A helical minibinder against a TlpA family disulfide reductase

We start with a helical minibinder of 93 residues, modelled against a TlpA disulfide reductase family protein from Thiothrix, possibly just one domain of it.

Here is the target: MTEINPPLAIPELKLPDMDDKLVDIESMKGKVVVVNFWATWCPPCRREMASLENLYQETKDKNVEVIAVNVGEDTDTVFPFINSLDVIPTFAVLLDKDSSAMKRWKARSLPTTYVVNAEGKVIYRAVGGREFDHPDVVNKIQSGLASD

And here is the starting design: DREILNRFKRAREAAGDDEELRGLARQVLEAAENGRYEDLYRTSKQLIRRAEEKRADDDFFYALLNLFTPIYNRTRDPEEKEKVFRILREELQ

Predicted starting complex, target first:
């Protein structure tokens, strides 16, 4: 992951989840938020999904949140895809149906993942797939809880 | 299809006054509506590469991504689906 220094203020992220419930990243201040942009047609997105779930399960009681932002798709596409995965994610899945959040966050390719610290600022960016449950990655993500 | 048509309209709006890009986008829509996937792939590749050469606004590329995603998801034939996949993965990424 590439460190973002100095940390950058996040763009707006306010999107419906799979149950049409509106989720706003601003409600998650005080937590580290892993924001993942993905689509069902993206093979490396699928390959990393289990590692995102493992990260979430390891850290959800430690003020780390994972939100997966689906780009350009609807529930009828995303729901069957998720249910076909070997490891079904339990973190929030949000729908960016018009790709406006992907654009605001300047994610030019998929997957792209941002680590947002507890103050609501981006501290890491990951372009391309990786193992988010690797200890070195988990440690960097948890460093977002350490304020100055 | 109303969703695909709406996404096409947004792509046309993002092309602005560029008549070449608008003309290519019209050919893309026609190919998609008529199930002509070889023409769809060829004209889409041309559209994207011309937009890159003309340094079209990022809004145009996001609009194209948003257009081809439902086209991919609704395409059932594996060979046709592979052509749309190549647009998404090789040309727009």
């Amino acid at each position: 992951m590439t460190e973002i220094n100095p940390p950058l203020a996040i763009p707006e992220l306010k999107l419906p989840d799979m149950d049409d419930k509106l989720v706003d990243i601003e409600s998650m201040k005080g937590k580290v938020v892993v924001v993942n942009f993905w689509a069902t047609w993206c093979p490396p997105c699928r390959r990393e999904m289990a590692s995102l779930e493992n990260l979430y399960q390891e850290t959800k009681d430690k003020n780390v949140e994972v939100i997966a932002v689906n780009v350009g798709e609807d529930t009828d596409t995303v729901f069957p895809f998720i249910n076909s995965l070997d490891v079904i994610p339990t973190f929030a899945v949000l729908l960016d149906k018009d790709s406006s959040a992907m654009k605001r966050w300047k994610a030019r390719s998929l997957p792209t993942t941002y680590v947002v610290n507890a103050e609501g600022k981006v501290i890491y960016r990951a372009v391309g797939g990786r193992e988010f449950d690797h200890p070195d990655v988990v440690n960097k993500i948890q460093s977002g809880l350490a304020s100055d | 299809d109303r969703e695909i048509l709406n996404r096409f309209k947004r792509a046309r709006e993002a092309a602005g006054d560029d008549e070449e890009l608008r003309g290519l986008a019209r050919q893309v829509l026609e190919a998609a509506e008529n199930g002509r996937y070889e023409d769809l792939y060829r004209t889409s590749k041309q559209l994207i590469r011309r937009a890159e050469e003309k340094r079209a606004d990022d809004d145009f590329f996001y609009a194209l991504l948003n257009l081809f995603t439902p086209i991919y998801n609704r395409t059932r034939d594996p060979e046709e689906k592979e052509k749309v996949f190549r647009i998404l993965r090789e040309e727009l990424q």

Every structure and binding effect we discuss comes from computation, and none from measurement.

The binder presents mainly its fourth and fifth helices. Its Leu65, Tyr72 and Leu88 gather around Trp41 on a target loop, while its Phe85 and Arg89 meet the target's Pro43 and Pro44 in the adjoining helix. Binder Tyr62 lies against target Met102 and Lys103, and nearby, binder Asp58 and Asp59 form salt bridges with target Arg108 and Lys103. Hydrogen bonds come from the binder's Arg7, Asn66, Thr69, Asn73, Arg89 and Gln93.

Each trial puts mutations into the best design so far, which we call the template. Mutated positions always belong to the binder.

Trial 1. The binder is changed by glycine in place of Ser44, and what follows is a large predicted enhancement of binding. This position in the third helix makes no lasting contact with the target, before or after. Glycine usually makes a helix less stable, and the contacts do not explain the gain. Gly44 joins the template.

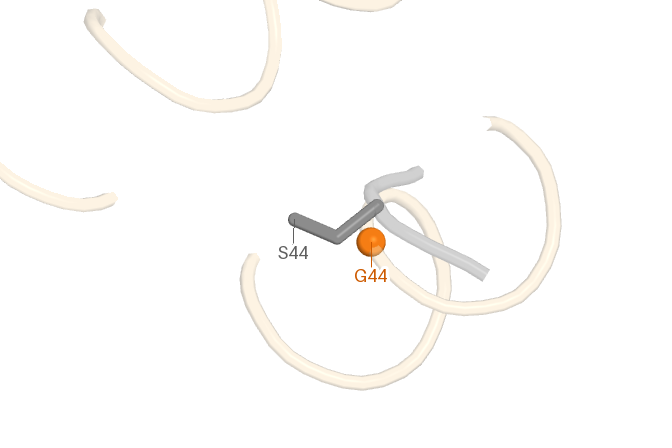
Glycine in place of binder Ser44, with no target residue near enough to draw; close-ups show the old side chain in gray, the new in orange and target residues in blue. Only one of the repeated predictions is pictured each time, with dashes for its possible hydrogen bonds; the discussion ignores those that don't recur across predictions.

Trial 2. Once we put glutamate in place of Tyr62, the predicted interaction is severely undermined. The tyrosine, in the fourth helix, rests against the target's Met102 and Lys103 and hydrogen-bonds to the backbone of its Ala107. With glutamate, the binder cannot be placed reliably. A negative charge might seem to suit a lysine neighbor, but this site apparently needs the ring's broad surface. Tyr62 stays.

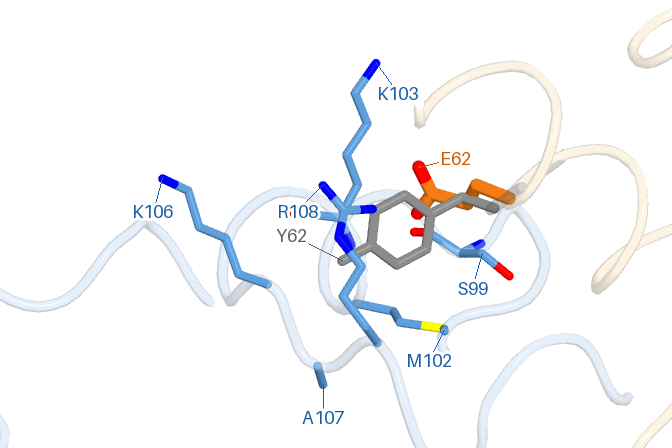
Glutamate in place of binder Tyr62, with target Met102, Lys103, Ala107 and Arg108.

Trial 3. We take glycine in place of Asp17, alanine in place of Thr75 and valine in place of Phe85. The predicted effect on affinity is detrimental. The first two sit in loops that do not engage the target. Phe85, in the fifth helix, covers target Pro43, whereas valine only grazes target Trp41. Although binder Tyr62 picks up target Arg108, losing the ring against the proline is the likeliest cost. None of these is kept.

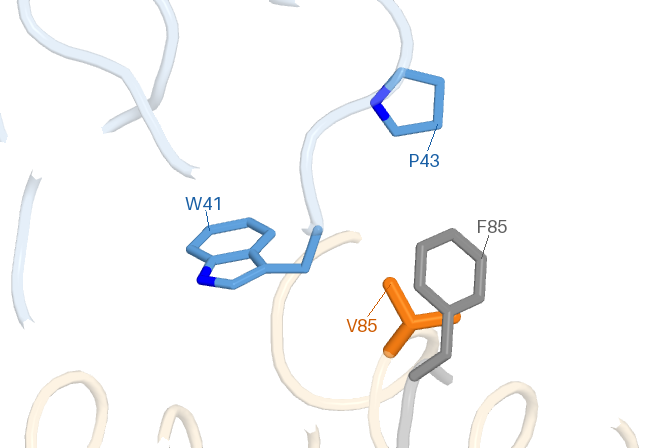
Valine in place of binder Phe85, with target Trp41 and Pro43.

Trial 4. Phenylalanine in place of Tyr72 probably impairs binding, and by a lot. Either ring on the fourth helix leans against target Trp41, so the chemical difference is just a hydroxyl. Elsewhere, binder Asn66 loses its hydrogen bond to the backbone of target Lys97. The hydroxyl may help position the helix, though it has no evident partner on the target. We keep the tyrosine.

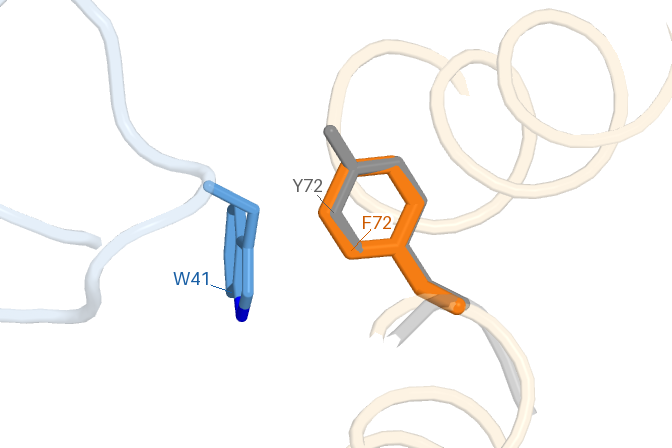
Phenylalanine in place of binder Tyr72, beside target Trp41.

Trial 5. Now we have tyrosine in place of Arg7, tryptophan in place of Thr69, isoleucine in place of Leu88 and aspartate in place of Leu92. As a result, much predicted affinity is lost. In the template, Arg7 reaches from the first helix to hydrogen-bond with the target backbone at Gly72 and Lys97. Thr69, Leu88 and Leu92 touch the target's Glu73, Trp41 and, faintly, Arg108, respectively. The variant finds no dependable position. Lost hydrogen bonds or crowding by tryptophan could be responsible, but we cannot separate them. The template stands.

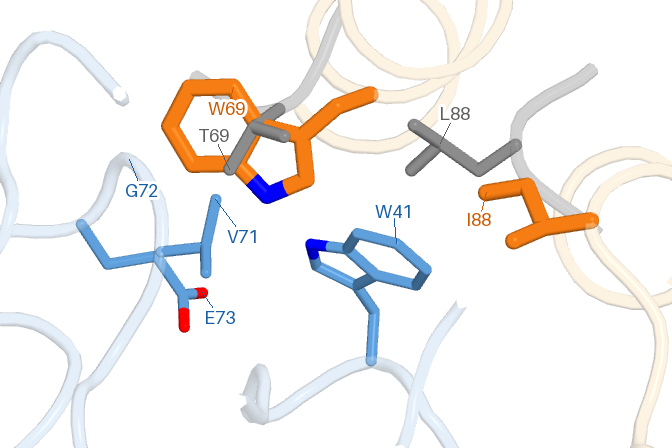
Tryptophan in place of binder Thr69 and isoleucine in place of Leu88, with target Trp41, Val71, Gly72 and Glu73.

Trial 6. The next variant has tryptophan in place of Arg7, isoleucine in place of Phe85 and tyrosine in place of Leu88. What it does to predicted binding is reduce it sharply. The originals hold the target's backbone, Pro43 and Trp41, respectively, and how the variant sits is uncertain. All the replacements offer hydrophobic surface, but plausibly in the wrong shapes, and tryptophan cannot reproduce arginine's spread of hydrogen-bond donors. We discard them.

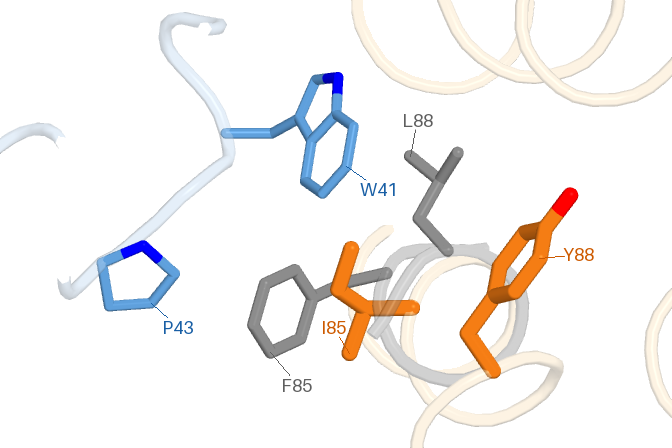
Isoleucine in place of binder Phe85 and tyrosine in place of Leu88, overlaid on the template's pose with target Trp41 and Pro43.

Trial 7. The binder receives arginine in place of Lys45, proline in place of Asp57 and methionine in place of Arg89. What follows is a predicted enhancement of binding. Positions 45 and 57, in the third helix and a loop, stay clear of the target. Arg89 has no persistent contact in this template, but methionine settles against target Trp41 and Pro43, while binder Gln93 lets go of that tryptophan. A nonpolar chain on a nonpolar patch is an appealing explanation, though its companions may contribute. All three go forward.

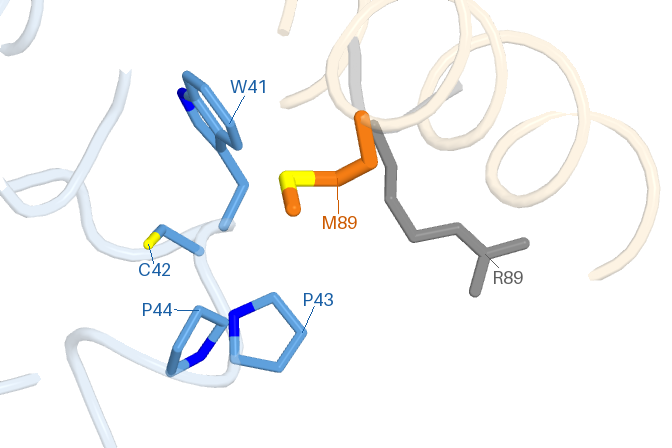
Methionine in place of binder Arg89, with target Trp41, Cys42, Pro43 and Pro44.

Trial 8. Once we put phenylalanine in place of Tyr72 in this newer template, the modelled interaction is badly undermined. The ring still meets target Trp41, but other contacts rearrange. The binder's Glu52, Phe61 and Tyr62 engage target Arg108, while its Asp58 loses the salt bridge there. Binder Arg7 also releases the backbone of target Lys97, and binder Asp59 no longer lies against target Lys103. Both trials at this position suggest that the hydroxyl matters indirectly. Tyr72 remains.

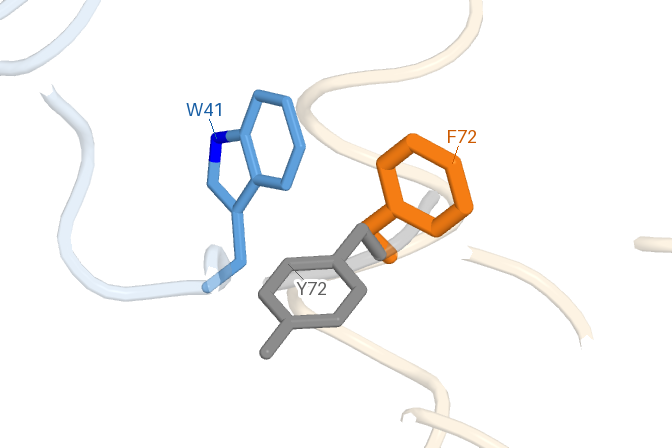
Phenylalanine in place of binder Tyr72, with the template overlaid on the new pose beside target Trp41.

Trial 9. For phenylalanine in place of Tyr37, essentially no effect on affinity is expected. Neither residue engages the target from this spot in the third helix. The chemistry is the same as at position 72, so what a hydroxyl is worth seems to depend on where it sits. The template is unchanged.

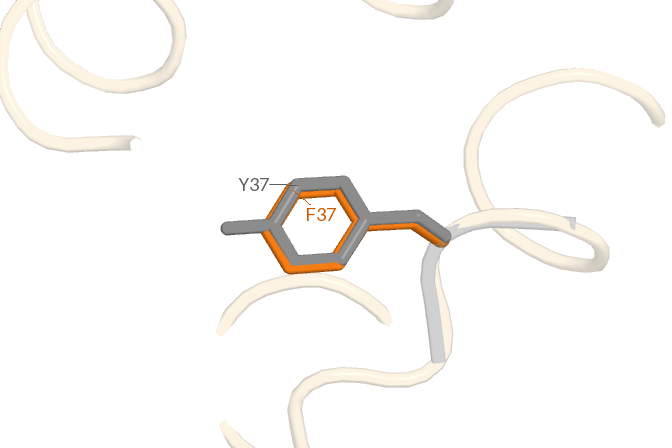
Phenylalanine in place of binder Tyr37, with no target residue close enough to show.

Trial 10. Histidine in place of Leu65 probably impairs binding. Both side chains reach from the fourth helix to the target's Trp41 and Met102. The variant even adds contacts, from binder Phe61 and Tyr62 to target Arg108 and from binder Met89 to target Pro44. The likely trouble is a polar ring between hydrophobic neighbors, where it gives up water without good replacement partners. We retain leucine.

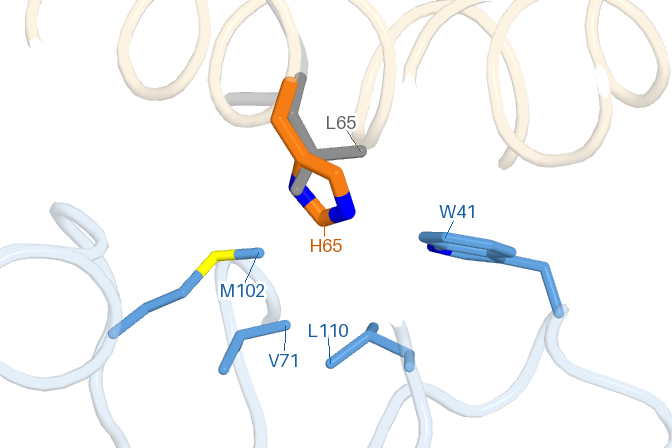
Histidine in place of binder Leu65, with target Trp41, Val71, Met102 and Leu110.

Trial 11. We combine phenylalanine in place of Ala25, tyrosine in place of Phe85 and lysine in place of Leu88. As a result, predicted affinity falls steeply. Ala25, in the second helix, is off the interface, while the other two cover target Pro43 and Trp41. No trustworthy arrangement emerges for the variant. Burying lysine's charge is one suspect, though a bulky ring at 25 could also disturb the fold. Nothing carries forward.

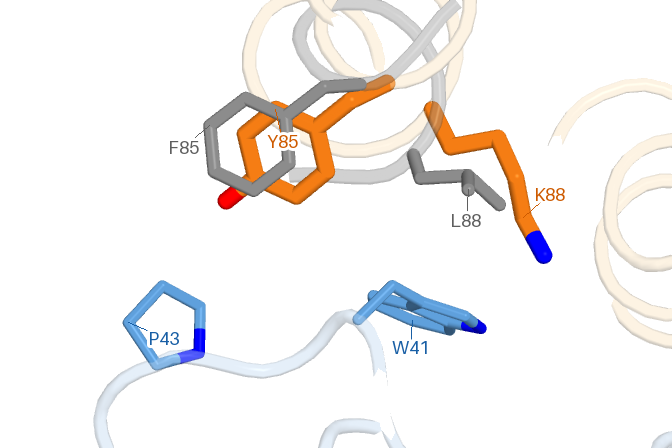
Tyrosine in place of binder Phe85 and lysine in place of Leu88, overlaid on the template's pose with target Trp41 and Pro43.

Trial 12. What leucine in place of Thr69 does to modelled binding is reduce it greatly. Threonine fits against target Glu73, and in the starting design it also hydrogen-bonds to target Trp41. With leucine, the binder's placement becomes doubtful. Together with the earlier tryptophan variant, this suggests a tight spot suited to a small polar side chain. Thr69 stays.

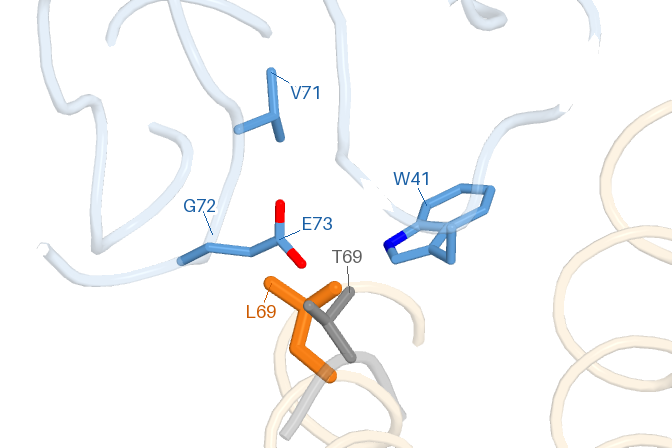
Leucine in place of binder Thr69, overlaid on the template's pose with target Trp41, Val71, Gly72 and Glu73.

Trial 13. The binder is changed by glutamate in place of Arg7, aspartate in place of Asn66, phenylalanine in place of Leu88 and methionine in place of Gln93. A large predicted impairment follows. In the template, Asn66 hydrogen-bonds to target Ser99 and the Lys97 backbone while touching Asp98, and Gln93 bonds to the backbone of target Leu110. The variant has no reliable fit. The acids remove hydrogen-bond donors and bring negative charge toward target Asp98, a plausible penalty, but the changes at 88 and 93 could matter too. We drop all four.

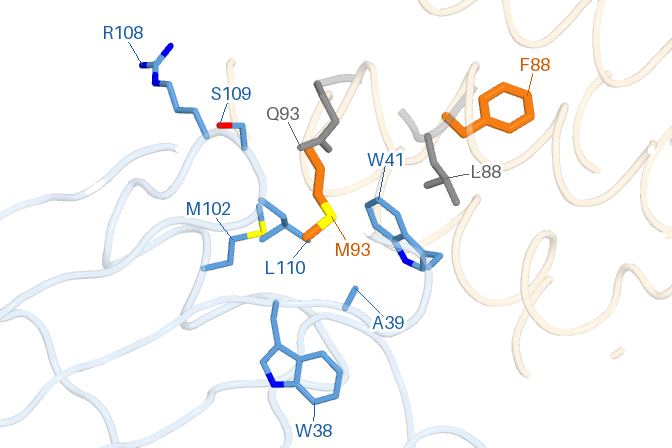
Methionine in place of binder Gln93 and phenylalanine in place of Leu88, overlaid on the template's pose with target Trp41, Met102, Ser109 and Leu110.

Trial 14. Once we introduce isoleucine in place of Arg7, valine in place of Asp58, glutamate in place of Asp59 and alanine in place of Tyr62, the computed interaction is much weakened. The aspartates pair with target Arg108 and Lys103 in the template, whereas the variant cannot be positioned with any assurance. Glutamate preserves its charge, but the other mutations remove backbone-binding donors, a salt-bridging group and an aromatic ring, probably too much at once. The template holds.

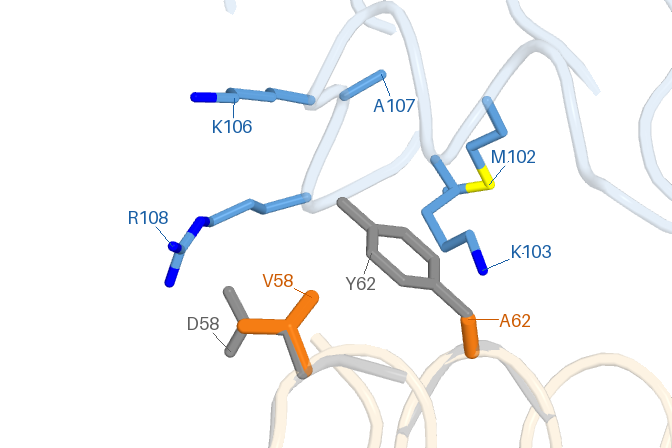
Alanine in place of binder Tyr62 and valine in place of Asp58, overlaid on the template's pose with target Met102, Lys103, Ala107 and Arg108.

Trial 15. We take leucine in place of Arg26, glutamate in place of Asn34, aspartate in place of Glu80 and tryptophan in place of Met89. The predicted effect on affinity is beneficial. The first three, in the second and fifth helices, lie off the interface. At 89, contact shifts from target Trp41 and Pro43 to Pro43 and Pro44, and binder Gln93 regains Trp41. A broad indole should suit adjacent proline rings, though its contribution is not isolated. All four enter the template.

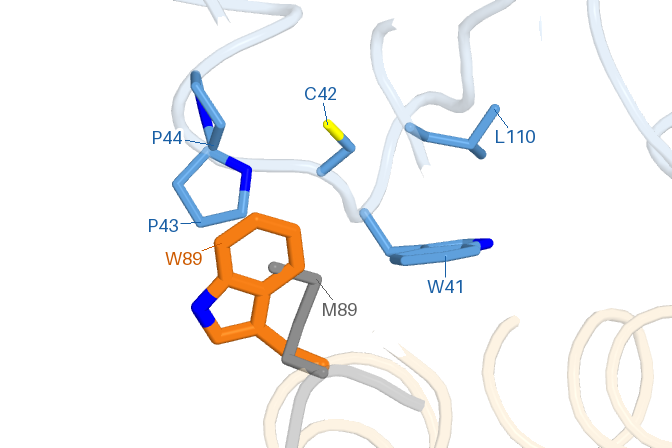
Tryptophan in place of binder Met89, with target Trp41, Cys42, Pro43, Pro44 and Leu110.

Trial 16. Arginine in place of Gln27, valine in place of Phe85 and methionine in place of Trp89 together probably impair binding. Position 27 stays away from the target. Valine leaves target Pro43 and merely brushes Trp41, while methionine spreads along the target from Trp41 to Pro44. Binder Thr69 gains contact with target Trp41, and binder Asn66 trades its backbone bond from target Lys97 to Asp98 and loses packing. Methionine's wider reach apparently cannot replace both aromatic rings. We keep the template.

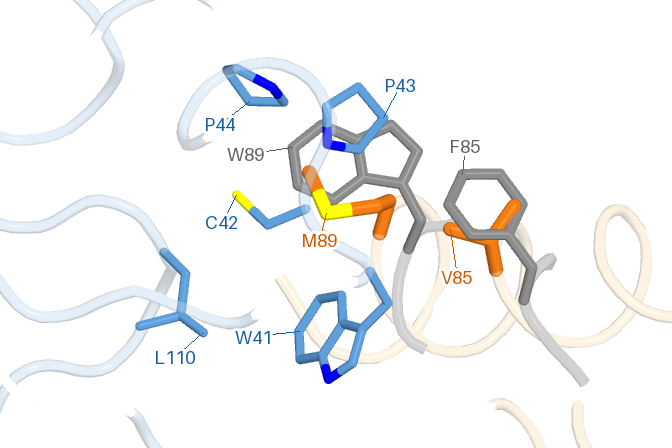
Methionine in place of binder Trp89 and valine in place of Phe85, with target Trp41, Cys42, Pro43 and Pro44.

Trial 17. We put histidine in place of Asn73, valine in place of Phe85 and methionine in place of Trp89. As a result, a great deal of predicted affinity is lost. Histidine keeps the hydrogen bond to target Glu73 and adds contact with target Thr77. Valine only skims the target's Trp41 and Pro43, and methionine again spans Trp41 to Pro44. Binder Asn66 loses packing and its bond to target Lys97. The steeper fall than in the previous trial hints that histidine adds a cost, though the variants also differ at 27. These mutations are not kept.

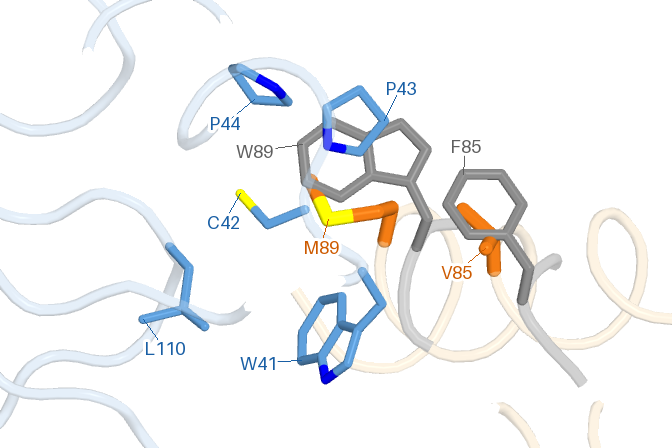
Valine in place of binder Phe85 and methionine in place of Trp89, with target Trp41, Pro43, Pro44 and Leu110.

The best design overall comes from trial 15: DREILNRFKRAREAAGDDEELRGLALQVLEAAEEGRYEDLYRTGRQLIRRAEEKRAPDDFFYALLNLFTPIYNRTRDPEDKEKVFRILWEELQ

It carries Leu26, Glu34, Gly44, Arg45, Pro57, Asp80 and Trp89. Its interface is modelled with confidence, and it is predicted to bind far better than the start. Among these changes only Trp89 touches the target, and the largest step, Gly44, remains unexplained.

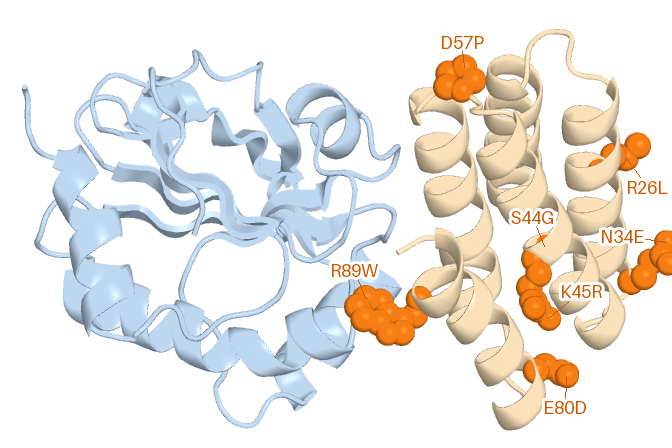
The final complex, with the target in pale blue, the binder in pale orange and side chains that differ from the start as orange spheres.

So what does this target want? The predictions favor surrounding its Trp41 with the binder's Leu65, Leu88 and Tyr72, hydroxyl included, and covering its Pro43 and Pro44 with aromatic rings at binder positions 85 and 89. They favor tyrosine at binder 62 against target Met102 and Lys103, and small, polar threonine at binder 69. The favored design also keeps the hydrogen bonds of its Arg7, Asn66, Asn73 and Gln93, and the salt bridge from its Asp58 to target Arg108. The evidence for those residues, and for positions 85, 88 and 89, comes only from combined mutations.

The predictions argue against polar or charged replacements on the hydrophobic patches, extra bulk at binder 69 and a shorter side chain at binder 85. Throughout, they favor a side chain whose shape and polarity match its neighbors over one that simply adds contacts.